# Substitutions in a minibinder against a Bacteroidota N-acetyltransferase

The target was an N-acetyltransferase from Bacteroidota.

Target sequence: MIKFIETERLVLYPCTQQMAEAAIQGNKALAKLLQVNVPQVWTEFGAPAFTFTLEKMRLFPDEFGWLTYLPVYKPDNMLVGSCGYTGKPDAGGMVEIGYEVAPHYRNRGIATEIASALIAHAFEFNEVLIVQAHTLAEKNASGKVLQNCGMILTDEIMHPQDGKLWLWKLHRNQYNK

Starting binder: MRRSRPRDWSYEEREEFVDELADDPGLSPDEVVRRFARAVAGPLSGWTEFRLIRRILRRFRER

Modelled complex:
Amino acid sequence: MIKFIETERLVLYPCTQQMAEAAIQGNKALAKLLQVNVPQVWTEFGAPAFTFTLEKMRLFPDEFGWLTYLPVYKPDNMLVGSCGYTGKPDAGGMVEIGYEVAPHYRNRGIATEIASALIAHAFEFNEVLIVQAHTLAEKNASGKVLQNCGMILTDEIMHPQDGKLWLWKLHRNQYNK
Amino acid sequence: MRRSRPRDWSYEEREEFVDELADDPGLSPDEVVRRFARAVAGPLSGWTEFRLIRRILRRFRER
Repeated sequence: MIKFIETERLVLYPCTQQMAEAAIQGNKALAKLLQVNVPQVWTEFGAPAFTFTLEKMRLFPDEFGWLTYLPVYKPDNMLVGSCGYTGKPDAGGMVEIGYEVAPHYRNRGIATEIASALIAHAFEFNEVLIVQAHTLAEKNASGKVLQNCGMILTDEIMHPQDGKLWLWKLHRNQYNK
Repeated sequence: MRRSRPRDWSYEEREEFVDELADDPGLSPDEVVRRFARAVAGPLSGWTEFRLIRRILRRFRER
């Protein structure tokens, strides 16, 4: 069953294989498939990220709903970014979220609305115990979004190639309180 | 020397694999991404996935 996530201003569509194929083809193909407006710039990752997503879907069909979502801003009928999870819950009940918002739609609380919706949706599944996210190890808009959603900075991670990252977590018992 | 199974690879081993694929003149960026996705079974953190895909893109711009 395909389940989209609806908020006050957004609909988050779980990316299907057809949607990933359309995104790889280009903005016009995606707009036609989704019946929405697609801005020239809405994703930093481009077609290669959807190639990766498509291959994961083909290899792991049980991960559907636990990968990319396409957020549509209802008032403008406009695709406003990409978001979602990086896989189904692991053995410890952890999922990771990510999100990006198209430049013209930033600073409107959309990223917080997306992140909050992804967190709430994940916790509808009893096997999910922890939601986590990574940001660069600096104060930035992404970290502020996560704080506003109630996530807690728990760790600093050093990658030889990527530099310092911050790990944010929200446990189910903290969410349910 | 890489471990026997890609799912057990460190980040550095995955990065090395991506670099080897990107150095192959017969592979397109899409094919490198597809081979990377197939080799890395199971979930990756969004940051790891993001980092390695951007590395692929950078390598092809430098060709």

All structures and binding outcomes here came from computation, and none was measured.

## The binder's third helix and the loop before it

The first variant put asparagine in place of Phe50, in the binder's third helix. The starting design could not be placed reliably on the target, so the phenylalanine had no known partner. With asparagine, the binder was expected to bind more tightly, and it became the incumbent. Asn50 lay against target Phe45, perhaps fitting where a bulky ring could not.

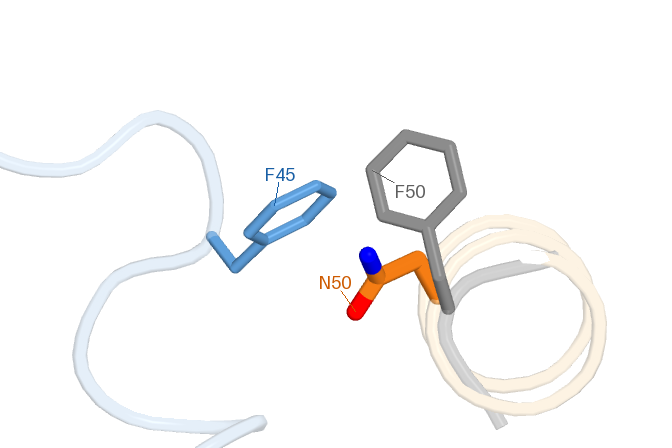
Asparagine in place of Phe50 near target Phe45, with the old side chain gray, the new one orange and target residues blue. These views use one predicted model apiece and draw its polar contacts as dashes; the text follows the consensus of the predictions, so the two can differ.

Next came alanine in place of Val40, aspartate in place of Ser45 and tyrosine in place of Trp47. On the target, the valine had touched Phe52, the serine His134, and the tryptophan Asp162 and Leu165. Predicted recognition was poorer than the incumbent's. The model no longer settled on a binding position. Lost nonpolar surface or the added charge could have been responsible, but the substitutions were not separated.

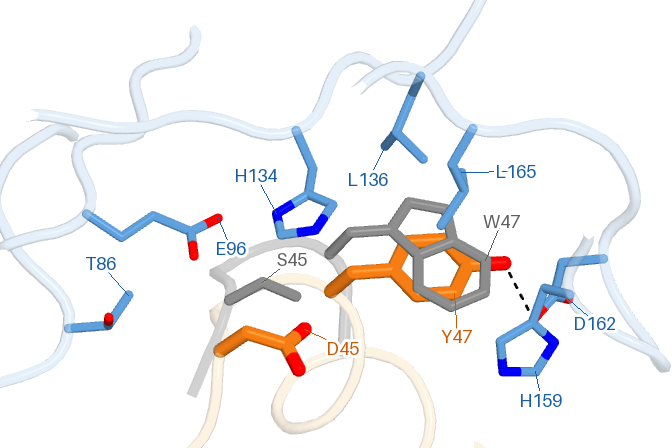
Tyrosine in place of Trp47 and aspartate in place of Ser45, with target Glu96, His134, Leu136, Asp162 and Leu165.

Another variant had glycine in place of Pro6, asparagine in place of Ser45 and methionine in place of Leu57. The proline had no lasting contact, while the serine rested on target His134 and the leucine on target Pro48. Set against the incumbent, its computed binding was far superior, and all three substitutions were kept.

The binder shifted on the target. Asn45 hydrogen-bonded to target Thr68 and the backbone of Tyr85, and touched Thr86. Met57 stayed on target Pro48, and Gly6 remained free. Binder Arg54 lost a salt bridge to target Glu44, among other rearrangements. The amide's longer reach may have helped, though no single substitution could be credited.

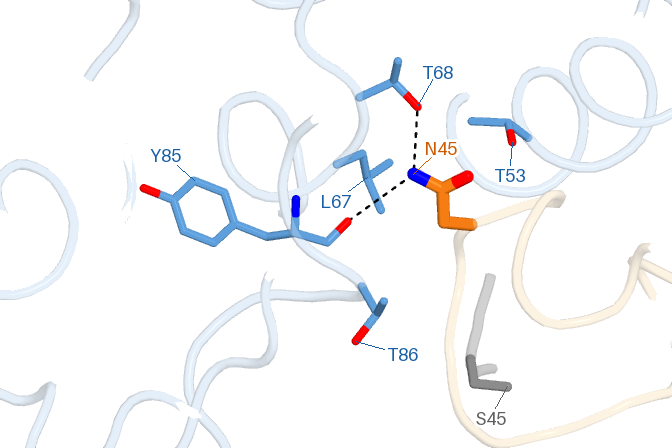
Asparagine in place of Ser45, with the old binder laid onto the new pose, near target Thr68, Tyr85 and Thr86.

## Around target His159 and Asp162

The following variant combined valine in place of Arg5, arginine in place of Glu15, glutamate in place of Thr48 and glutamate in place of Arg58. Arg5 had touched target Phe60 and paired with Glu63, and Thr48 had rested on target Thr86. The other two had no steady partners. With these substitutions, the binder was predicted to bind more tightly, and it took over as incumbent.

The pose moved again. Arg15 formed a hydrogen bond to target Gln161 and a salt bridge to Asp162, while Glu48 hydrogen-bonded to target His159. Binder Tyr11 also gained a hydrogen bond to target Asp162. Val5 and Glu58 held nothing steadily. Better polar pairing with this target loop plausibly outweighed the loss of Arg5's contacts.

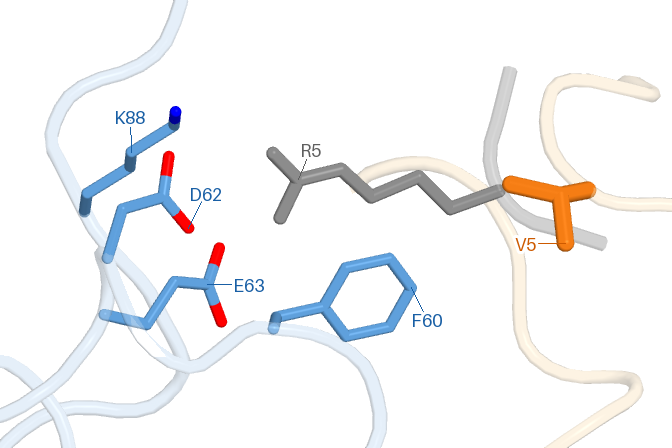
Valine in place of Arg5, with target Phe60, Asp62, Glu63 and Lys88.

Tyrosine in place of Trp47 was then tried alone. The tryptophan now spanned target Leu136, Asp162 and Leu165. Modelled recognition fell below the incumbent's. Tyr47 kept the leucines and reached target His134 but left Asp162, and binder Glu49 lost its salt bridge to target Lys56. A single ring probably covered this patch less well than the broader indole.

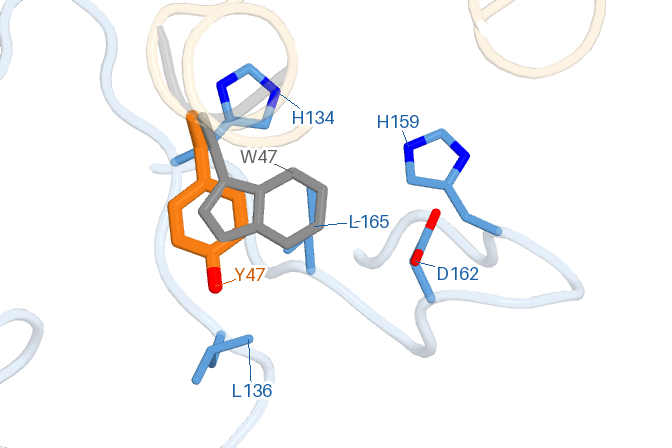
Tyrosine in place of Trp47, with target His134, Leu136, His159, Asp162 and Leu165.

## The target's Pro48 helix and neighboring loops

Valine in place of Ala37 came with glutamine in place of Leu44. The alanine had sat against target Phe52 and Glu55, and the leucine only grazed target Thr86. Compared with the incumbent, predicted binding was inferior. Val37 additionally reached target Lys56, and Gln44 made a backbone hydrogen bond to target Thr86. However, binder Arg38 stopped packing against target Glu55, and binder Glu12 left target Pro160. A branched side chain may have crowded the space that alanine fitted, although the glutamine could also have mattered.

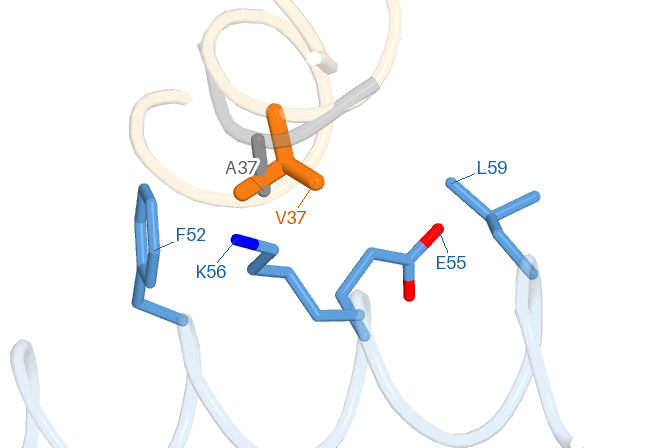
Valine in place of Ala37, with target Phe52, Glu55, Lys56 and Leu59.

The next variant put glutamate in place of Pro29 and glutamine in place of Arg51. The proline had no regular partner, whereas the arginine lay against target Asp162 in a salt bridge. With this pair, tighter binding was expected, and both were carried forward.

Glu29 brushed target Pro48, and Gln51 stayed against target Asp162 without the charge pairing. Binder Gly46 gained a backbone hydrogen bond to target Glu96, and binder Met57 reached target Phe45. The lost salt bridge may have been dispensable because binder Arg15 already paired with that aspartate.

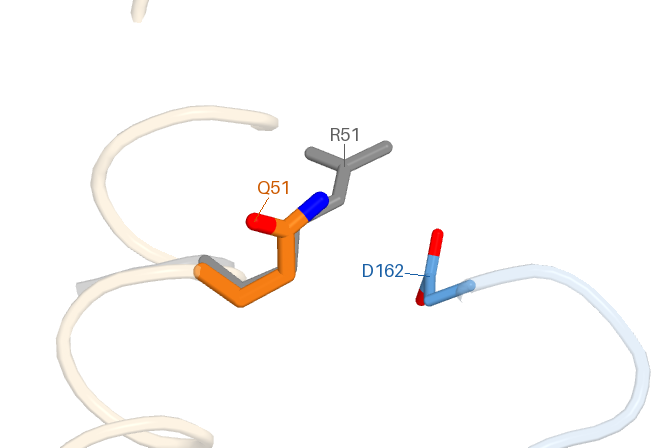
Glutamine in place of Arg51, beside target Asp162.

## The target's Leu136 patch and acidic loop residues

Tyrosine in place of Trp47 was tested on this new background, where the tryptophan still touched target Leu136, Asp162 and Leu165. Computed recognition was poorer than with the incumbent. Tyr47 retained only the leucines. Binder Arg15 added packing against target Asp162, which apparently did not make up for the smaller ring.

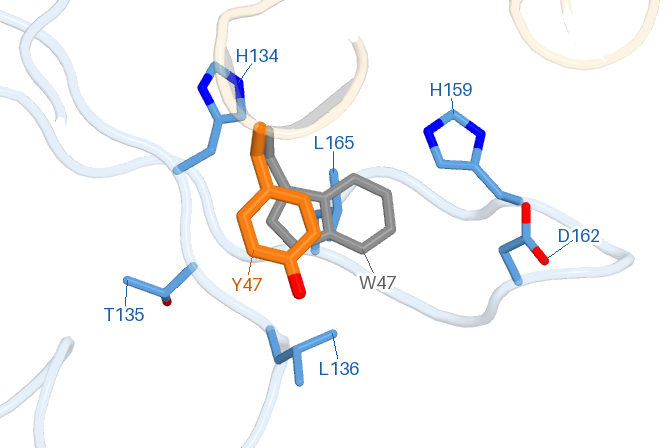
Tyrosine in place of Trp47, with target His134, Thr135, Leu136, His159, Asp162 and Leu165.

Phenylalanine in place of Arg15, phenylalanine in place of Glu29 and aspartate in place of Gln51 came together. On the target, the arginine had bonded to Gln161 and Asp162, the glutamate had skimmed Pro48, and the glutamine had touched Asp162. Against the incumbent, modelled binding was far inferior.

Phe15 rested on target Gln161 without polar bonds, and Phe29 lay on target Pro48, which binder Val33 left. Asp51 touched target His159 and brought its negative charge close to Asp162, while binder Tyr11 lost its hold on that aspartate. Removing the aspartate's partners and adding a like charge was the likely problem.

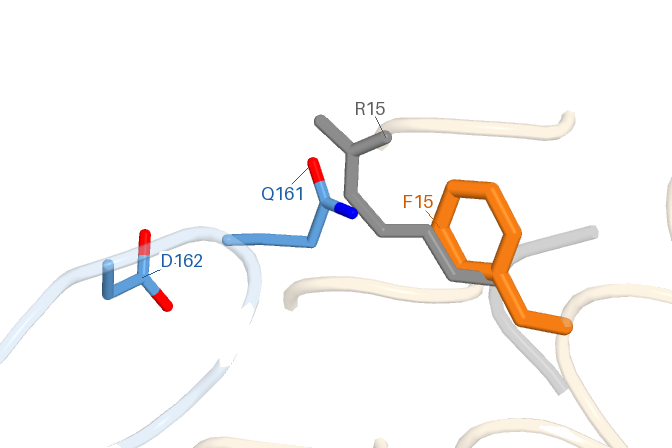
Phenylalanine in place of Arg15, with target Gln161 and Asp162.

Tyrosine in place of Trp47 was next paired with alanine in place of Arg61. The tryptophan had covered target Leu136, Asp162 and Leu165, and the arginine had no persistent contact. With both substitutions, the binder was expected to bind less tightly. Tyr47 traded target Asp162 for His134, and Ala61 stayed clear of the target. The earlier single substitutions made tyrosine the likelier cause.

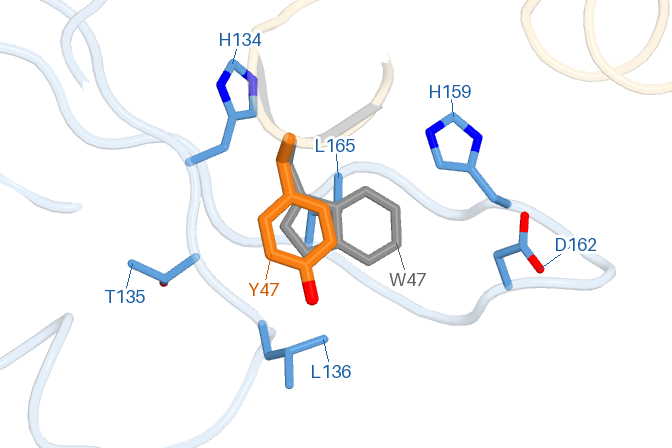
Tyrosine in place of Trp47, shown among target His134, Leu136, His159, Asp162 and Leu165.

Valine in place of Arg54 altered a residue that, in the incumbent, paired with target Glu44 and lay against Phe45. Predicted recognition was poorer. Val54 still touched target Phe45 but could not form the salt bridge, suggesting that the charge mattered beyond the packing.

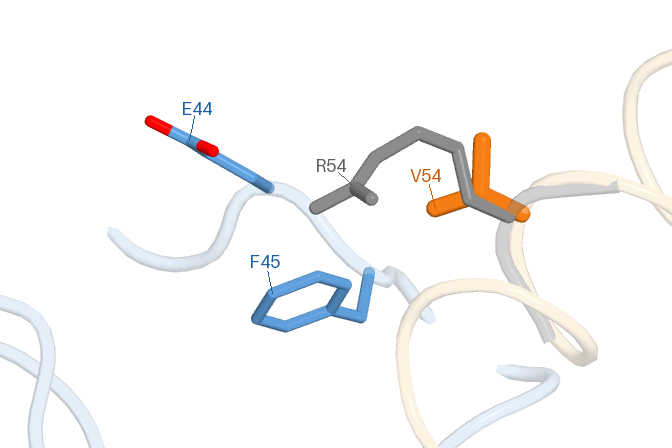
Valine in place of Arg54, with target Glu44 and Phe45.

A broader variant had leucine in place of Glu12, methionine in place of Glu29, leucine in place of Phe36 and tyrosine in place of Trp47. Their respective target contacts had been Pro160, Pro48 (lightly), Phe52, and the patch of Leu136, Asp162 and Leu165. Set beside the incumbent, its computed binding was inferior.

Leu12 extended to target Gln161, Met29 settled on target Pro48, and Leu36 stayed on target Phe52. Tyr47 hydrogen-bonded to target Asp162 but lost Leu136, and binder Gln51 came off that aspartate. Tyrosine again covered only part of the tryptophan's patch, though the other substitutions may have shared the cost.

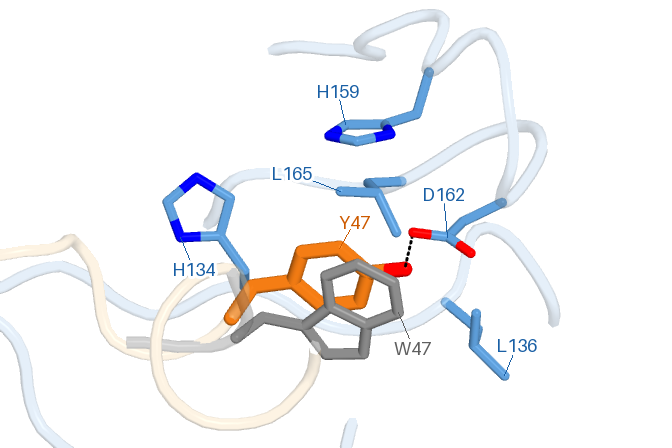
Tyrosine in place of Trp47, near target His134, Leu136, His159, Asp162 and Leu165.

## Target Phe52 and the residues around it

Methionine in place of Phe36 changed a ring that had rested on target Phe52. With methionine, the binder was predicted to bind far less tightly. Met36 hardly reached that phenylalanine, and binder Val33 lost target Pro48. A flexible chain seemed a poor stand-in for ring-against-ring packing.

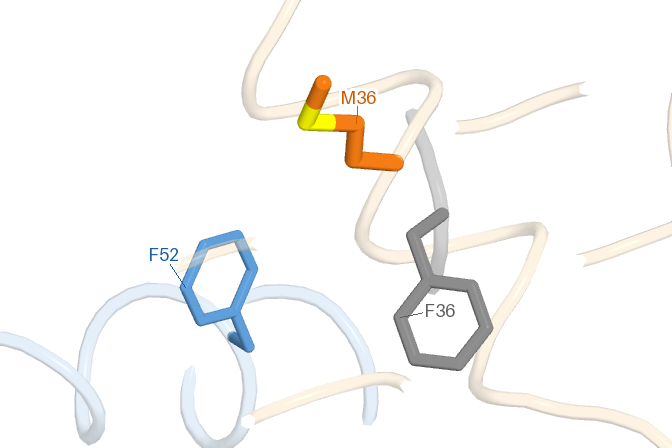
Methionine in place of Phe36, beside target Phe52.

Histidine in place of Val33 was also tried alone. The valine had nestled among target Pro48, Thr51 and Phe52. Modelled recognition was much poorer than the incumbent's. His33 kept the proline and threonine but lost the phenylalanine. The larger, polar ring probably suited this mostly nonpolar spot badly.

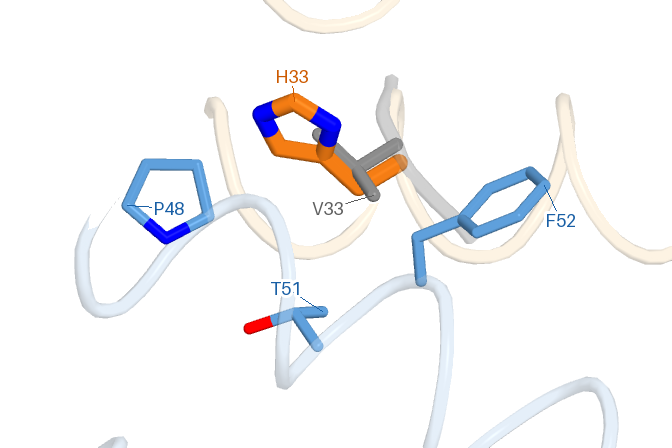
Histidine in place of Val33, with target Pro48, Thr51 and Phe52.

Lysine in place of Glu29, serine in place of Asp30 and tryptophan in place of Phe36 followed. On the target, the glutamate had grazed Pro48, the aspartate had hydrogen-bonded to Thr51, and the phenylalanine had touched Phe52. Measured against the incumbent within the model, binding was far inferior. No dependable pose emerged, so contacts could not explain it. An oversized ring, a lost hydrogen bond and a reversed charge were all possible causes.

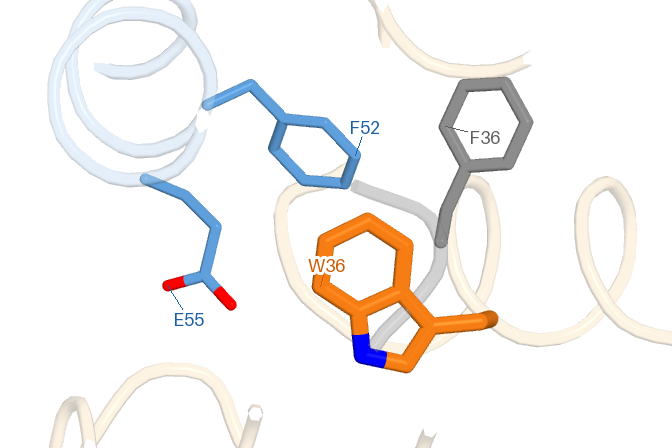
Tryptophan in place of Phe36, with target Phe52 and Glu55.

Another variant put glutamine in place of Arg15, aspartate in place of Glu49 and methionine in place of Asn50. The arginine had bonded to target Gln161 and Asp162, the glutamate had touched target Phe52 and paired with Lys56, and the asparagine had rested on target Phe45. With these substitutions, the binder was expected to bind less tightly.

Gln15, Asp49 and Met50 still lay against target Gln161, Phe52 and Phe45 respectively, but the salt bridges and the hydrogen bond to Gln161 were gone. Glutamine lacked the charge and aspartate probably lacked the reach, which could account for the decline.

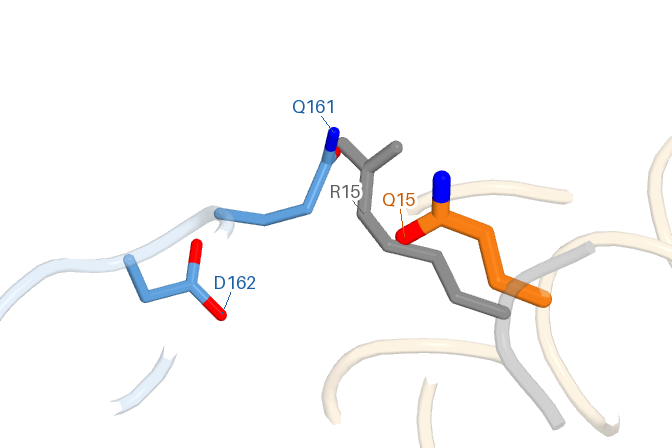
Glutamine in place of Arg15, with target Gln161 and Asp162.

## What this target wants from a binder

The best design overall was the incumbent that gained Glu29 and Gln51. It also carried Val5, Gly6, Arg15, Asn45, Glu48, Asn50, Met57 and Glu58. Its predicted binding was far better than the start's, with a confidently modelled interface.

Final binder: MRRSVGRDWSYEERREFVDELADDPGLSEDEVVRRFARAVAGPLNGWEENQLIRRIMERFRER

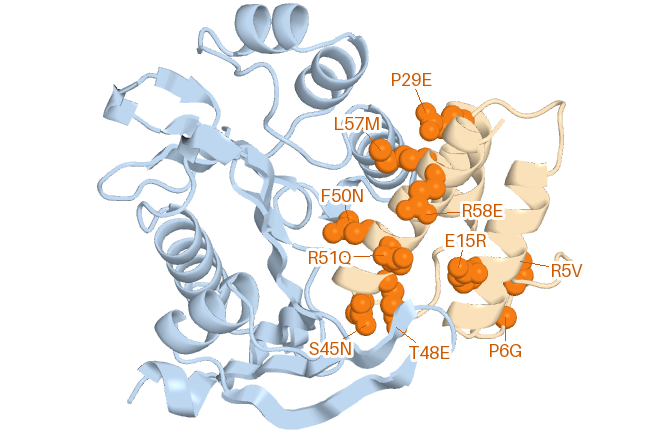
The whole final complex, with the target pale blue, the binder pale orange and side chains that differ from the start as orange spheres.

The predictions favored close nonpolar packing over target Pro48 and Phe52, supplied by binder Val33, Phe36, Ala37, Ile53 and Met57. Single substitutions argued most strongly for a compact nonpolar residue at binder position 33 and phenylalanine at 36. They also favored tryptophan at 47, spanning target Leu136, Asp162 and Leu165, and arginine at 54, paired with target Glu44.

Around that packing, the favored design matched polar groups, although the evidence came from combined substitutions or contacts alone. Binder Tyr11, Arg15 and neutral Gln51 met target Asp162, binder Glu49 reached target Lys56, and binder Arg38 paired with target Glu55. Binder Asp30, Asn45 and Glu48 hydrogen-bonded to target Thr51, His134 and His159 respectively, and binder Asn50 lay on target Phe45.

The predictions argued against histidine at binder position 33, methionine at 36, tyrosine at 47 and valine at 54. Less directly, they disfavored removing the positive charge at 15, shortening the acid at 49, adding bulk at 37 or placing a negative charge beside target Asp162.